The target is the preprotein translocase subunit YajC from Enterococcus faecalis.

Target sequence: MLLCIFICFVHKKSKKKERQDFLNNLQPGDAVVTIGGLHGVISEISSDKKKVTLDYEGAFFDFDQQSIRAKK

Starting minibinder sequence: MKEFEKYAKKAKKAKTVEEAKKLVDEFHKQLIKFYEQNPDDEISERERAFFSSIDEAIVKKLKKLLKLEKANS

A model of the two together, with the target as the first chain:
């Protein structure tokens, strides 16, 4: 009983680390999808990495880094 | 799902680039919470398409507002 609860807690923390590693590895030129499902290409990433500029159909939009869900 | 419908409606009413940017930021923050509570294997294709339609509505509004700012400058 207690061991199962503890393992679930550790598993949740590991998923948060994986997401942060993913966000840290984003680079200009990456094809990505937003958390909402919008597909775009990263044009720029701010120096503090908190702002990501996406190229969507030739228009450029600034998103928070947390808005990027996945590559491709 | 119904709590996310407001974002598409608000996108139609946005008057400035700043308003539309705030709206997409709020939408994405709520989606992050939603996905944390609902693992990917429990989220249907219909739900993903609904979220994508909202994201597109906001971004298309942003595109229009940016074009209007260029035309006026």
């Amino acid at each position: 009983m207690l061991l199962c609860i503890f393992i679930c807690f550790v598993h949740k923390k590991s998923k948060k680390k994986e997401r942060q590693d993913f966000l840290n590895n984003l680079q200009p030129g990456d094809a990505v999808v937003t958390i909402g499902g919008l597909h775009g290409v990263i044009s720029e990433i701010s120096s503090d990495k908190k702002k990501v500029t996406l190229d969507y159909e030739g228009a450029f939009f600034d998103f928070d880094q947390q808005s990027i869900r996945a590559k491709k | 799902m119904k709590e996310f419908e407001k974002y598409a409606k608000k996108a139609k009413k946005a008057k400035t680039v700043e308003e539309a940017k705030k709206l997409v930021d709020e939408f994405h923050k709520q989606l992050i919470k939603f996905y944390e509570q609902n693992p990917d294997d429990e989220i249907s294709e219909r739900e993903r398409a609904f979220f994508s339609s909202i994201d597109e509505a906001i971004v298309k509004k942003l595109k229009k507002l940016l074009k209007l700012e260029k035309a006026n400058s």

All structures and effects described here come from computation, not from experiment.

The first variant carries p.Lys63Ile in binder helix 3, where the lysine forms a salt bridge with target Glu57 and a hydrogen bond to its backbone. Compared with the starting sequence, which serves as the working design, it is predicted to preserve affinity. Ile63 rests against target Tyr56, while binder Lys67 takes over the salt bridge, which may offset the loss. The mutation is not kept.

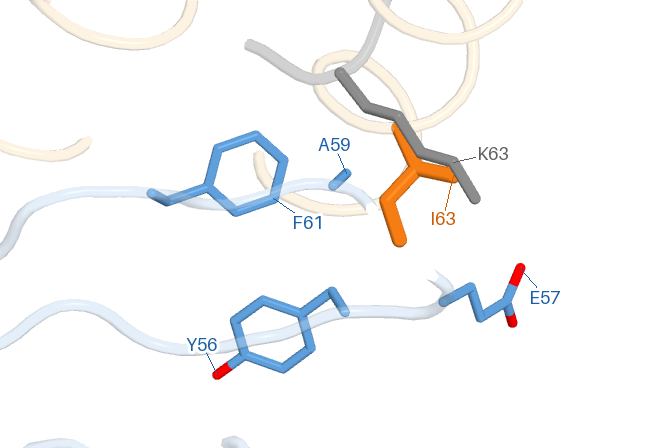
Binder mutation p.Lys63Ile, with the old side chain in gray, the new one in orange, and target Tyr56, Glu57, Ala59 and Phe61 in blue. Throughout, dashed lines are the polar contacts of just the one model drawn; the discussion ignores those that don't recur across predictions.

Next, p.Leu62His and p.Lys63Arg replace a leucine lying against target Phe61 and the lysine paired with target Glu57. Predicted affinity holds steady, and the working design stays. His62 still meets Phe61, and Arg63 keeps the salt bridge while reaching target Tyr56 and Ala59, but binder Leu66 loses touch with Phe61. Gains and losses may cancel.

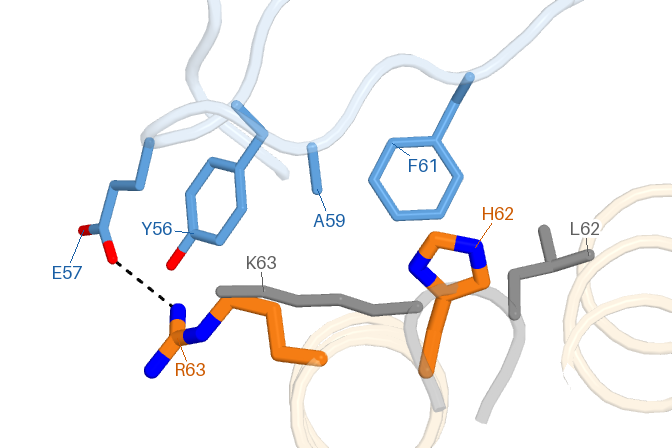
Mutations p.Leu62His and p.Lys63Arg beside target Tyr56, Glu57, Ala59 and Phe61.

The mutations p.Val24Ile in helix 2 and p.Leu62Met in helix 3 alter residues touching target Phe63 and Phe61, respectively. The modelled interaction benefits greatly, and this variant becomes the working design. Each new side chain keeps its aromatic partner, and binder Lys21 now lies against target Asp62 and hydrogen bonds to its backbone. The larger isoleucine and more flexible methionine may fit the rings more closely, though their contributions cannot be separated.

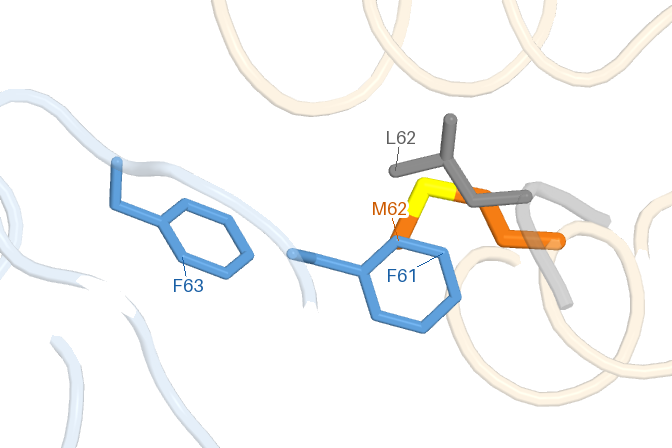
Mutation p.Leu62Met with target Phe61 and Phe63.

In helix 2, p.His28Ile is combined with p.Tyr35Leu. The histidine sits among target Thr34, Ile35, Phe63 and Ser67, hydrogen bonding to the serine, and the tyrosine touches Ile35. Computed binding appears sharply diminished, so both mutations are dropped. The binder can no longer be placed reliably on the target. Losing the histidine's combination of a flat ring and a polar bond is a plausible cause, but the tyrosine may matter too.

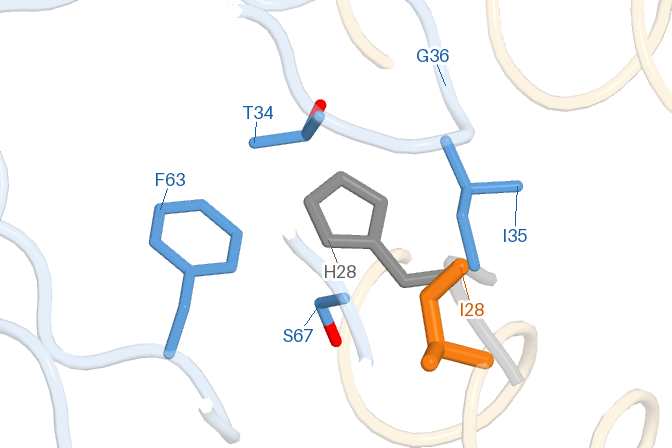
Mutation p.His28Ile with target Thr34, Ile35, Gly36, Phe63 and Ser67.

The mutation p.Val59Ser changes a helix 3 valine nestled against target Leu38 and Tyr56. With it, the binder is expected to bind much less tightly, and valine stays. Serine reaches only Tyr56. Although binder Lys63 gains contact with target Glu57, the hydrogen bonds from binder Ser52 to target Gly36 and from binder Asp55 to target Thr34 disappear. A small polar residue probably leaves this hydrophobic patch underfilled and unsettles the helix.

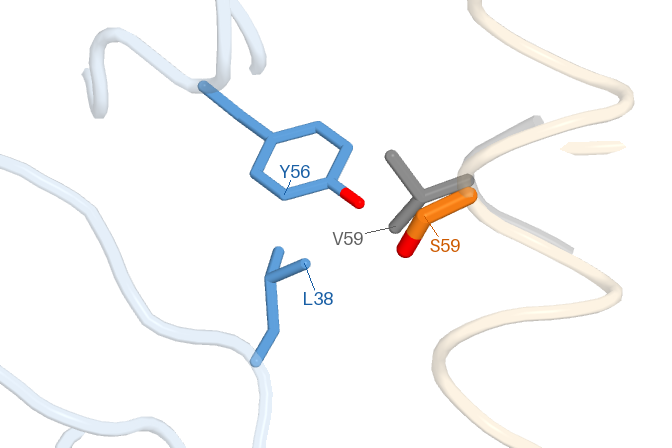
Mutation p.Val59Ser beside target Leu38 and Tyr56.

Another helix 2 variant pairs p.Asp25Asn, at a residue grazing target Phe63, with p.Ile32Val, at one resting on target Gln66. The predicted consequence is greatly weakened binding, and neither is retained. Asn25 only brushes target Asp62, Phe63 and Asp64, while Val32 meets target Ile35. Binder Lys21 loses its hydrogen bond, and binder Asp55 leaves target Leu38. Either the lost charge or the shorter side chain could be shifting how the binder sits.

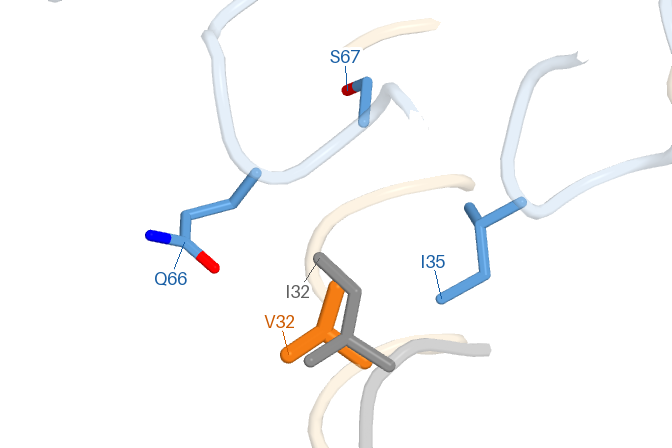
Mutation p.Ile32Val with target Ile35, Gln66 and Ser67.

In helix 3, p.Phe51Met replaces a ring that just skims target Gly36. Compared with the working design, it is predicted to preserve affinity and is not adopted. Methionine makes similarly faint contact, and binder His28 loses touch with target Thr34. Position 51 seems to contribute little directly.

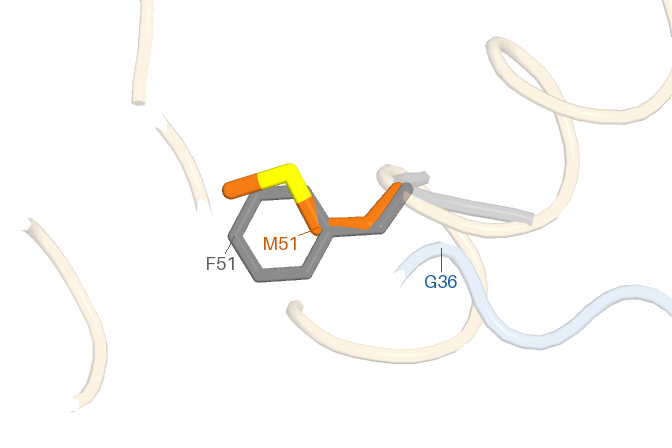
Mutation p.Phe51Met near target Gly36.

The pair p.His28Arg and p.Glu56Leu changes the histidine bonded to target Ser67 and a helix 3 glutamate lying against target Leu38. Predicted affinity goes down steeply, leaving the working design as it was. Arg28 retains only target Phe63, and Leu56 scarcely reaches target Leu38 and Tyr56. Binder Ile32 gains target Asp64, but binder Ile24 leaves Phe63, and binder Lys21 and Asp55 lose hydrogen bonds. Arginine may be too long for the histidine's niche, although this variant does not isolate it.

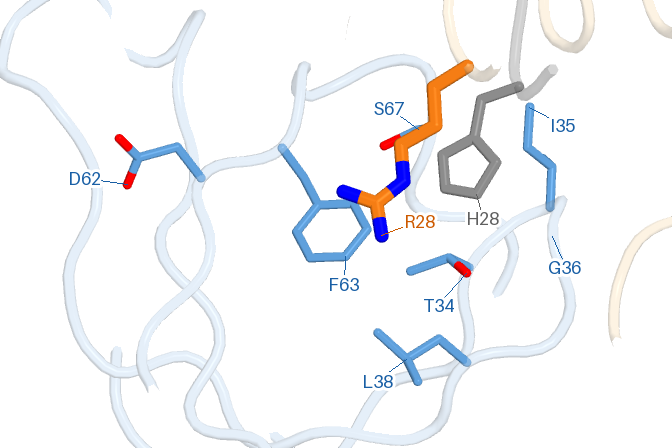
Mutation p.His28Arg with target residues including Thr34, Ile35, Phe63 and Ser67.

The mutation p.Ser52Tyr falls in helix 3, where the serine's backbone hydrogen bonds to that of target Gly36. The modelled interaction benefits, and Tyr52 joins the working design. The backbone bond survives, and the tyrosine also lies against target Gly37 and Leu38. Glycine has no side chain to cover its backbone, so it probably offers a broad ring a place to settle.

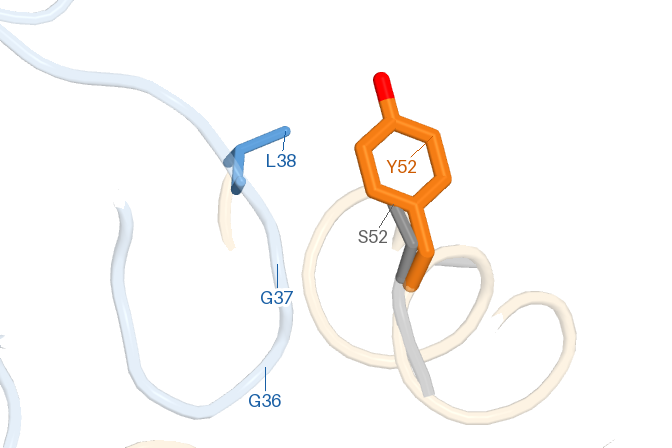
Mutation p.Ser52Tyr beside target Gly36, Gly37 and Leu38.

Back in helix 2, p.Leu31Phe replaces a leucine in contact with target Ile35. In its presence, computed binding appears greatly diminished, so leucine remains. No dependable bound arrangement emerges. Phenylalanine is also hydrophobic, which suggests that its size or shape is the problem.

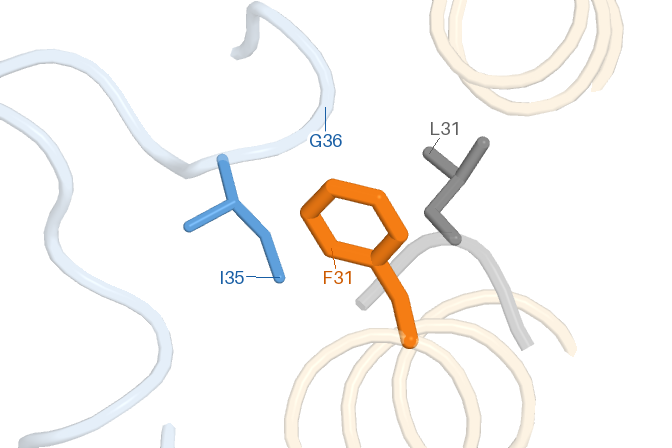
Mutation p.Leu31Phe with target Ile35 and Gly36.

The mutation p.Leu31His changes the same leucine next to target Ile35. The binder is expected to bind far less tightly, and the variant is set aside. Its placement is again too uncertain to read contacts from. Histidine is more polar than phenylalanine, but both are rigid rings, and the site may need leucine's branched aliphatic shape.

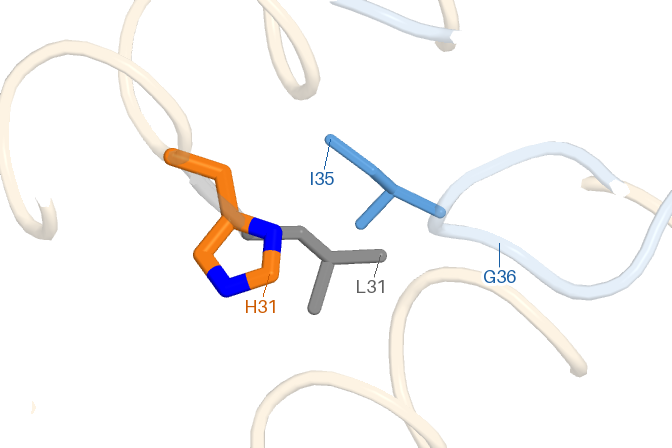
Mutation p.Leu31His with target Ile35 and Gly36.

With p.Glu56Gln, the helix 3 glutamate touching target Leu38 becomes a neutral amide. The predicted consequence is preserved binding, and the working design is unchanged. Glutamine makes the same contact, so this interaction probably depends little on charge.

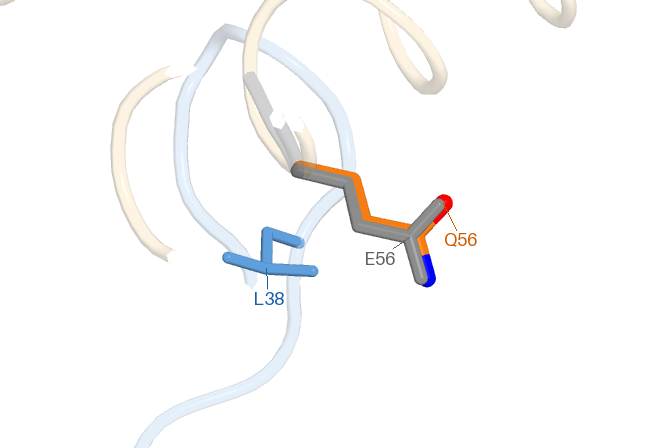
Mutation p.Glu56Gln beside target Leu38.

The helix 2 mutations p.Lys21Leu and p.Leu31Val replace the lysine bonded to the backbone of target Asp62 and the leucine against target Ile35. Together they are predicted to reduce affinity severely, and they are discarded. The modelled complex is too uncertain to show new contacts. A lost hydrogen bond and a shorter reach toward Ile35 could both contribute.

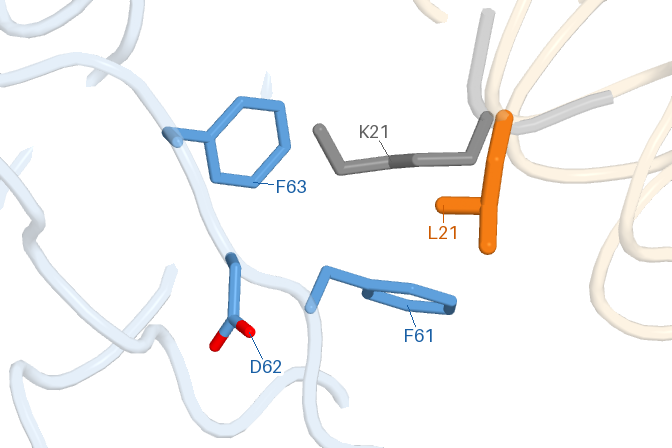
Mutation p.Lys21Leu with target Phe61, Asp62 and Phe63.

In helix 3, p.Lys63Ile now comes with p.Lys67Arg. In the working design, Lys63 pairs with target Glu57 and touches target Phe61, while Lys67 has no lasting target contact. Predicted affinity goes up, and both mutations are carried forward. Ile63 lies against target Tyr56 and Phe61, and Arg67 supplies a salt bridge to Glu57 and a hydrogen bond to its backbone, although binder Lys21 loses its packing against target Asp62. Since p.Lys63Ile alone was neutral in the starting sequence, the gain may come from dividing the work, with isoleucine covering the rings and arginine holding the acid. The arginine's own share is not isolated.

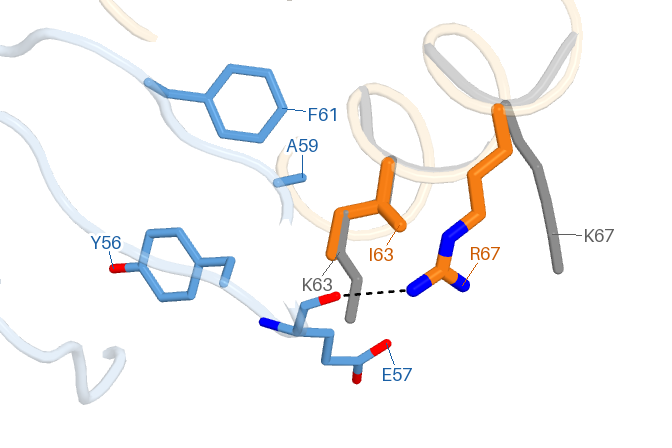
Mutations p.Lys63Ile and p.Lys67Arg beside target Tyr56, Glu57, Ala59 and Phe61.

The mutation p.Gln30Lys adds a positive charge at a helix 2 position with no persistent target contact. The modelled interaction is essentially unaffected, and glutamine stays. Lysine finds no steady partner on the target either, which probably explains the result.

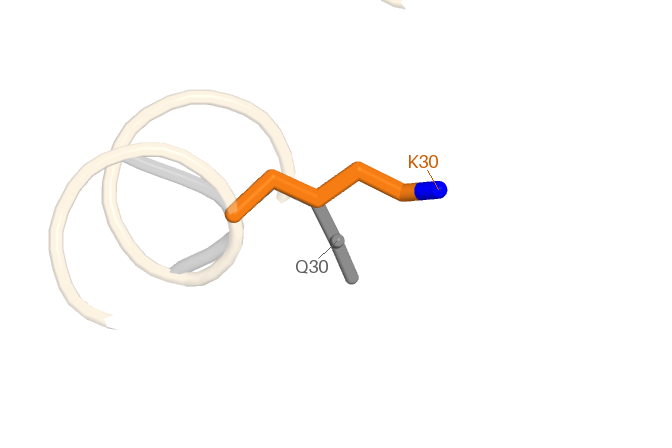
Mutation p.Gln30Lys, with no target residue near enough to be drawn.

Next, p.Ala14Leu, in a binder loop that does not engage the target, accompanies p.Leu31Val, at the leucine touching target Ile35. Computed binding appears strongly diminished, and neither is kept. Leu14 makes no stable target contact and Val31 still meets Ile35, but binder Lys21 loses its hydrogen bond. The other variants at position 31 make valine the likelier cause, though an effect of Leu14 on the binder's fold cannot be excluded.

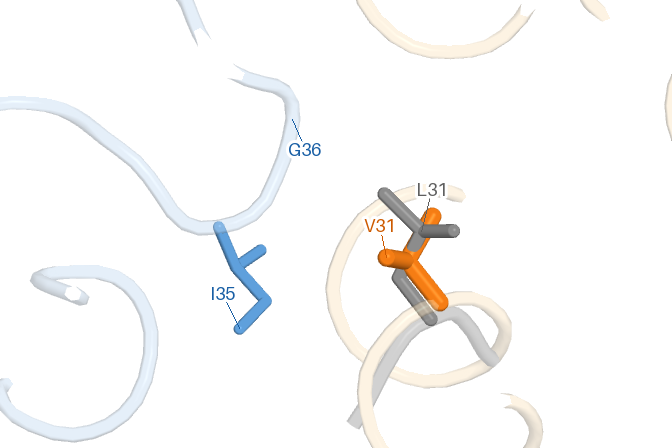
Mutation p.Leu31Val with target Ile35 and Gly36.

The mutation p.Lys21Arg keeps the charge of the helix 2 residue bonded to the backbone of target Asp62. With it, the binder is expected to bind less tightly, so lysine remains. Arginine preserves that bond and adds contact with target Phe63, while binder Asp55 loses a hydrogen bond to the backbone of target Leu38. The local contacts do not explain the decline, but the bulkier group may shift the binder at a cost elsewhere.

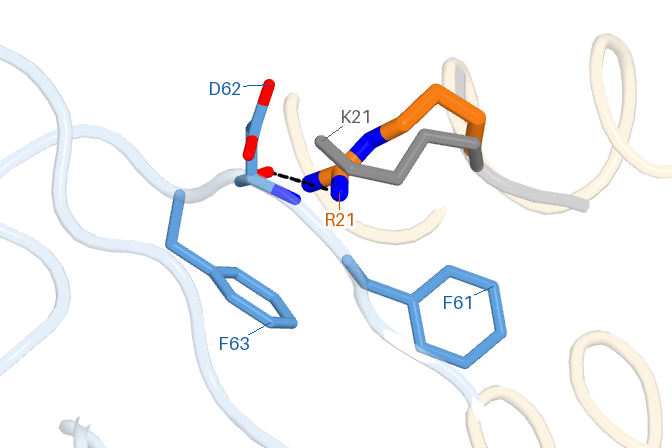
Mutation p.Lys21Arg beside target Phe61, Asp62 and Phe63.

Toward the end of helix 3, p.Leu66Ala shortens a leucine resting on target Ala59 and Phe61. The predicted consequence is preserved binding, and the working design keeps leucine. Alanine only brushes those residues, suggesting that packing at this edge of the interface is dispensable.

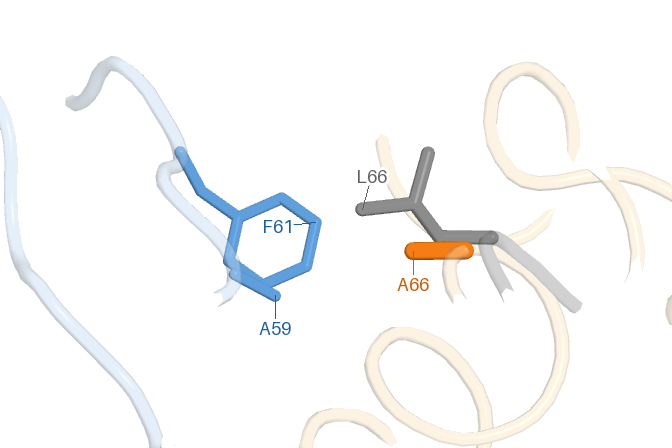
Mutation p.Leu66Ala near target Ala59 and Phe61.

The pair p.Lys21Leu and p.Gln30Lys changes the lysine bonded to target Asp62 and the glutamine that has no target partner. Compared with the working design, it is predicted to reduce affinity and is not adopted. Leu21 touches target Phe61 but cannot form the side-chain hydrogen bond, and Lys30 remains unengaged. Because p.Gln30Lys alone was neutral, the change at position 21 is the probable cause. Together with the arginine result, this suggests a preference for lysine's slender, charged tip.

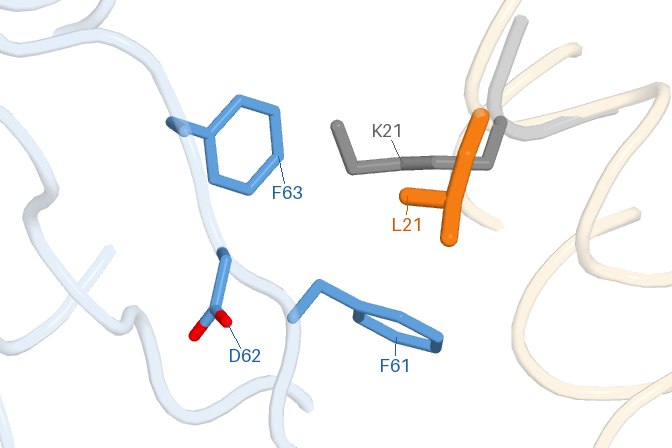
Mutation p.Lys21Leu beside target Phe61, Asp62 and Phe63.

The best design overall carries p.Val24Ile, p.Ser52Tyr, p.Leu62Met, p.Lys63Ile and p.Lys67Arg. It is predicted to bind far better than the starting minibinder, and its interface is modelled with confidence.

Final sequence: MKEFEKYAKKAKKAKTVEEAKKLIDEFHKQLIKFYEQNPDDEISERERAFFYSIDEAIVKKMIKLLRLEKANS

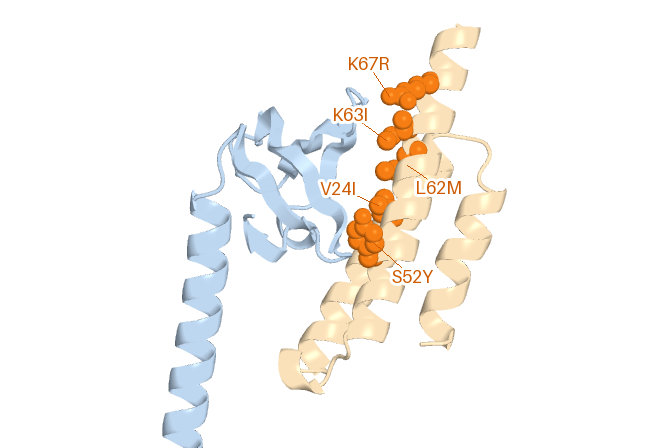
The whole final complex, with the target in pale blue, the binder in pale orange, and side chains that differ from the start as orange spheres.

The predictions favor a binder that covers this target's hydrophobic residues with closely fitted side chains and surrounds them with polar bonds. On binder helix 2, that means Leu31 against target Ile35, supported by Ile32 and Tyr35, with Ile24 on target Phe63. Binder His28 hydrogen bonds to target Ser67, and binder Lys21 to the backbone of target Asp62.

On binder helix 3, they favor an aromatic Tyr52 over target Gly37 and Leu38, a nonpolar Val59 against target Leu38 and Tyr56, and hydrophobic Met62 and Ile63 around target Phe61. Binder Arg67 provides a positive partner for target Glu57, while binder Asp55 hydrogen bonds to target Thr34 and the backbone of target Leu38.

The predictions argue against rings at binder position 31, a small polar residue at 59, and arginine or leucine at 21. Replacing His28 or shortening Leu31 or Ile32 also looks risky, though that evidence comes from paired mutations. Binder positions 30, 51, 56 and 66 tolerate the single substitutions tried, with no predicted gain.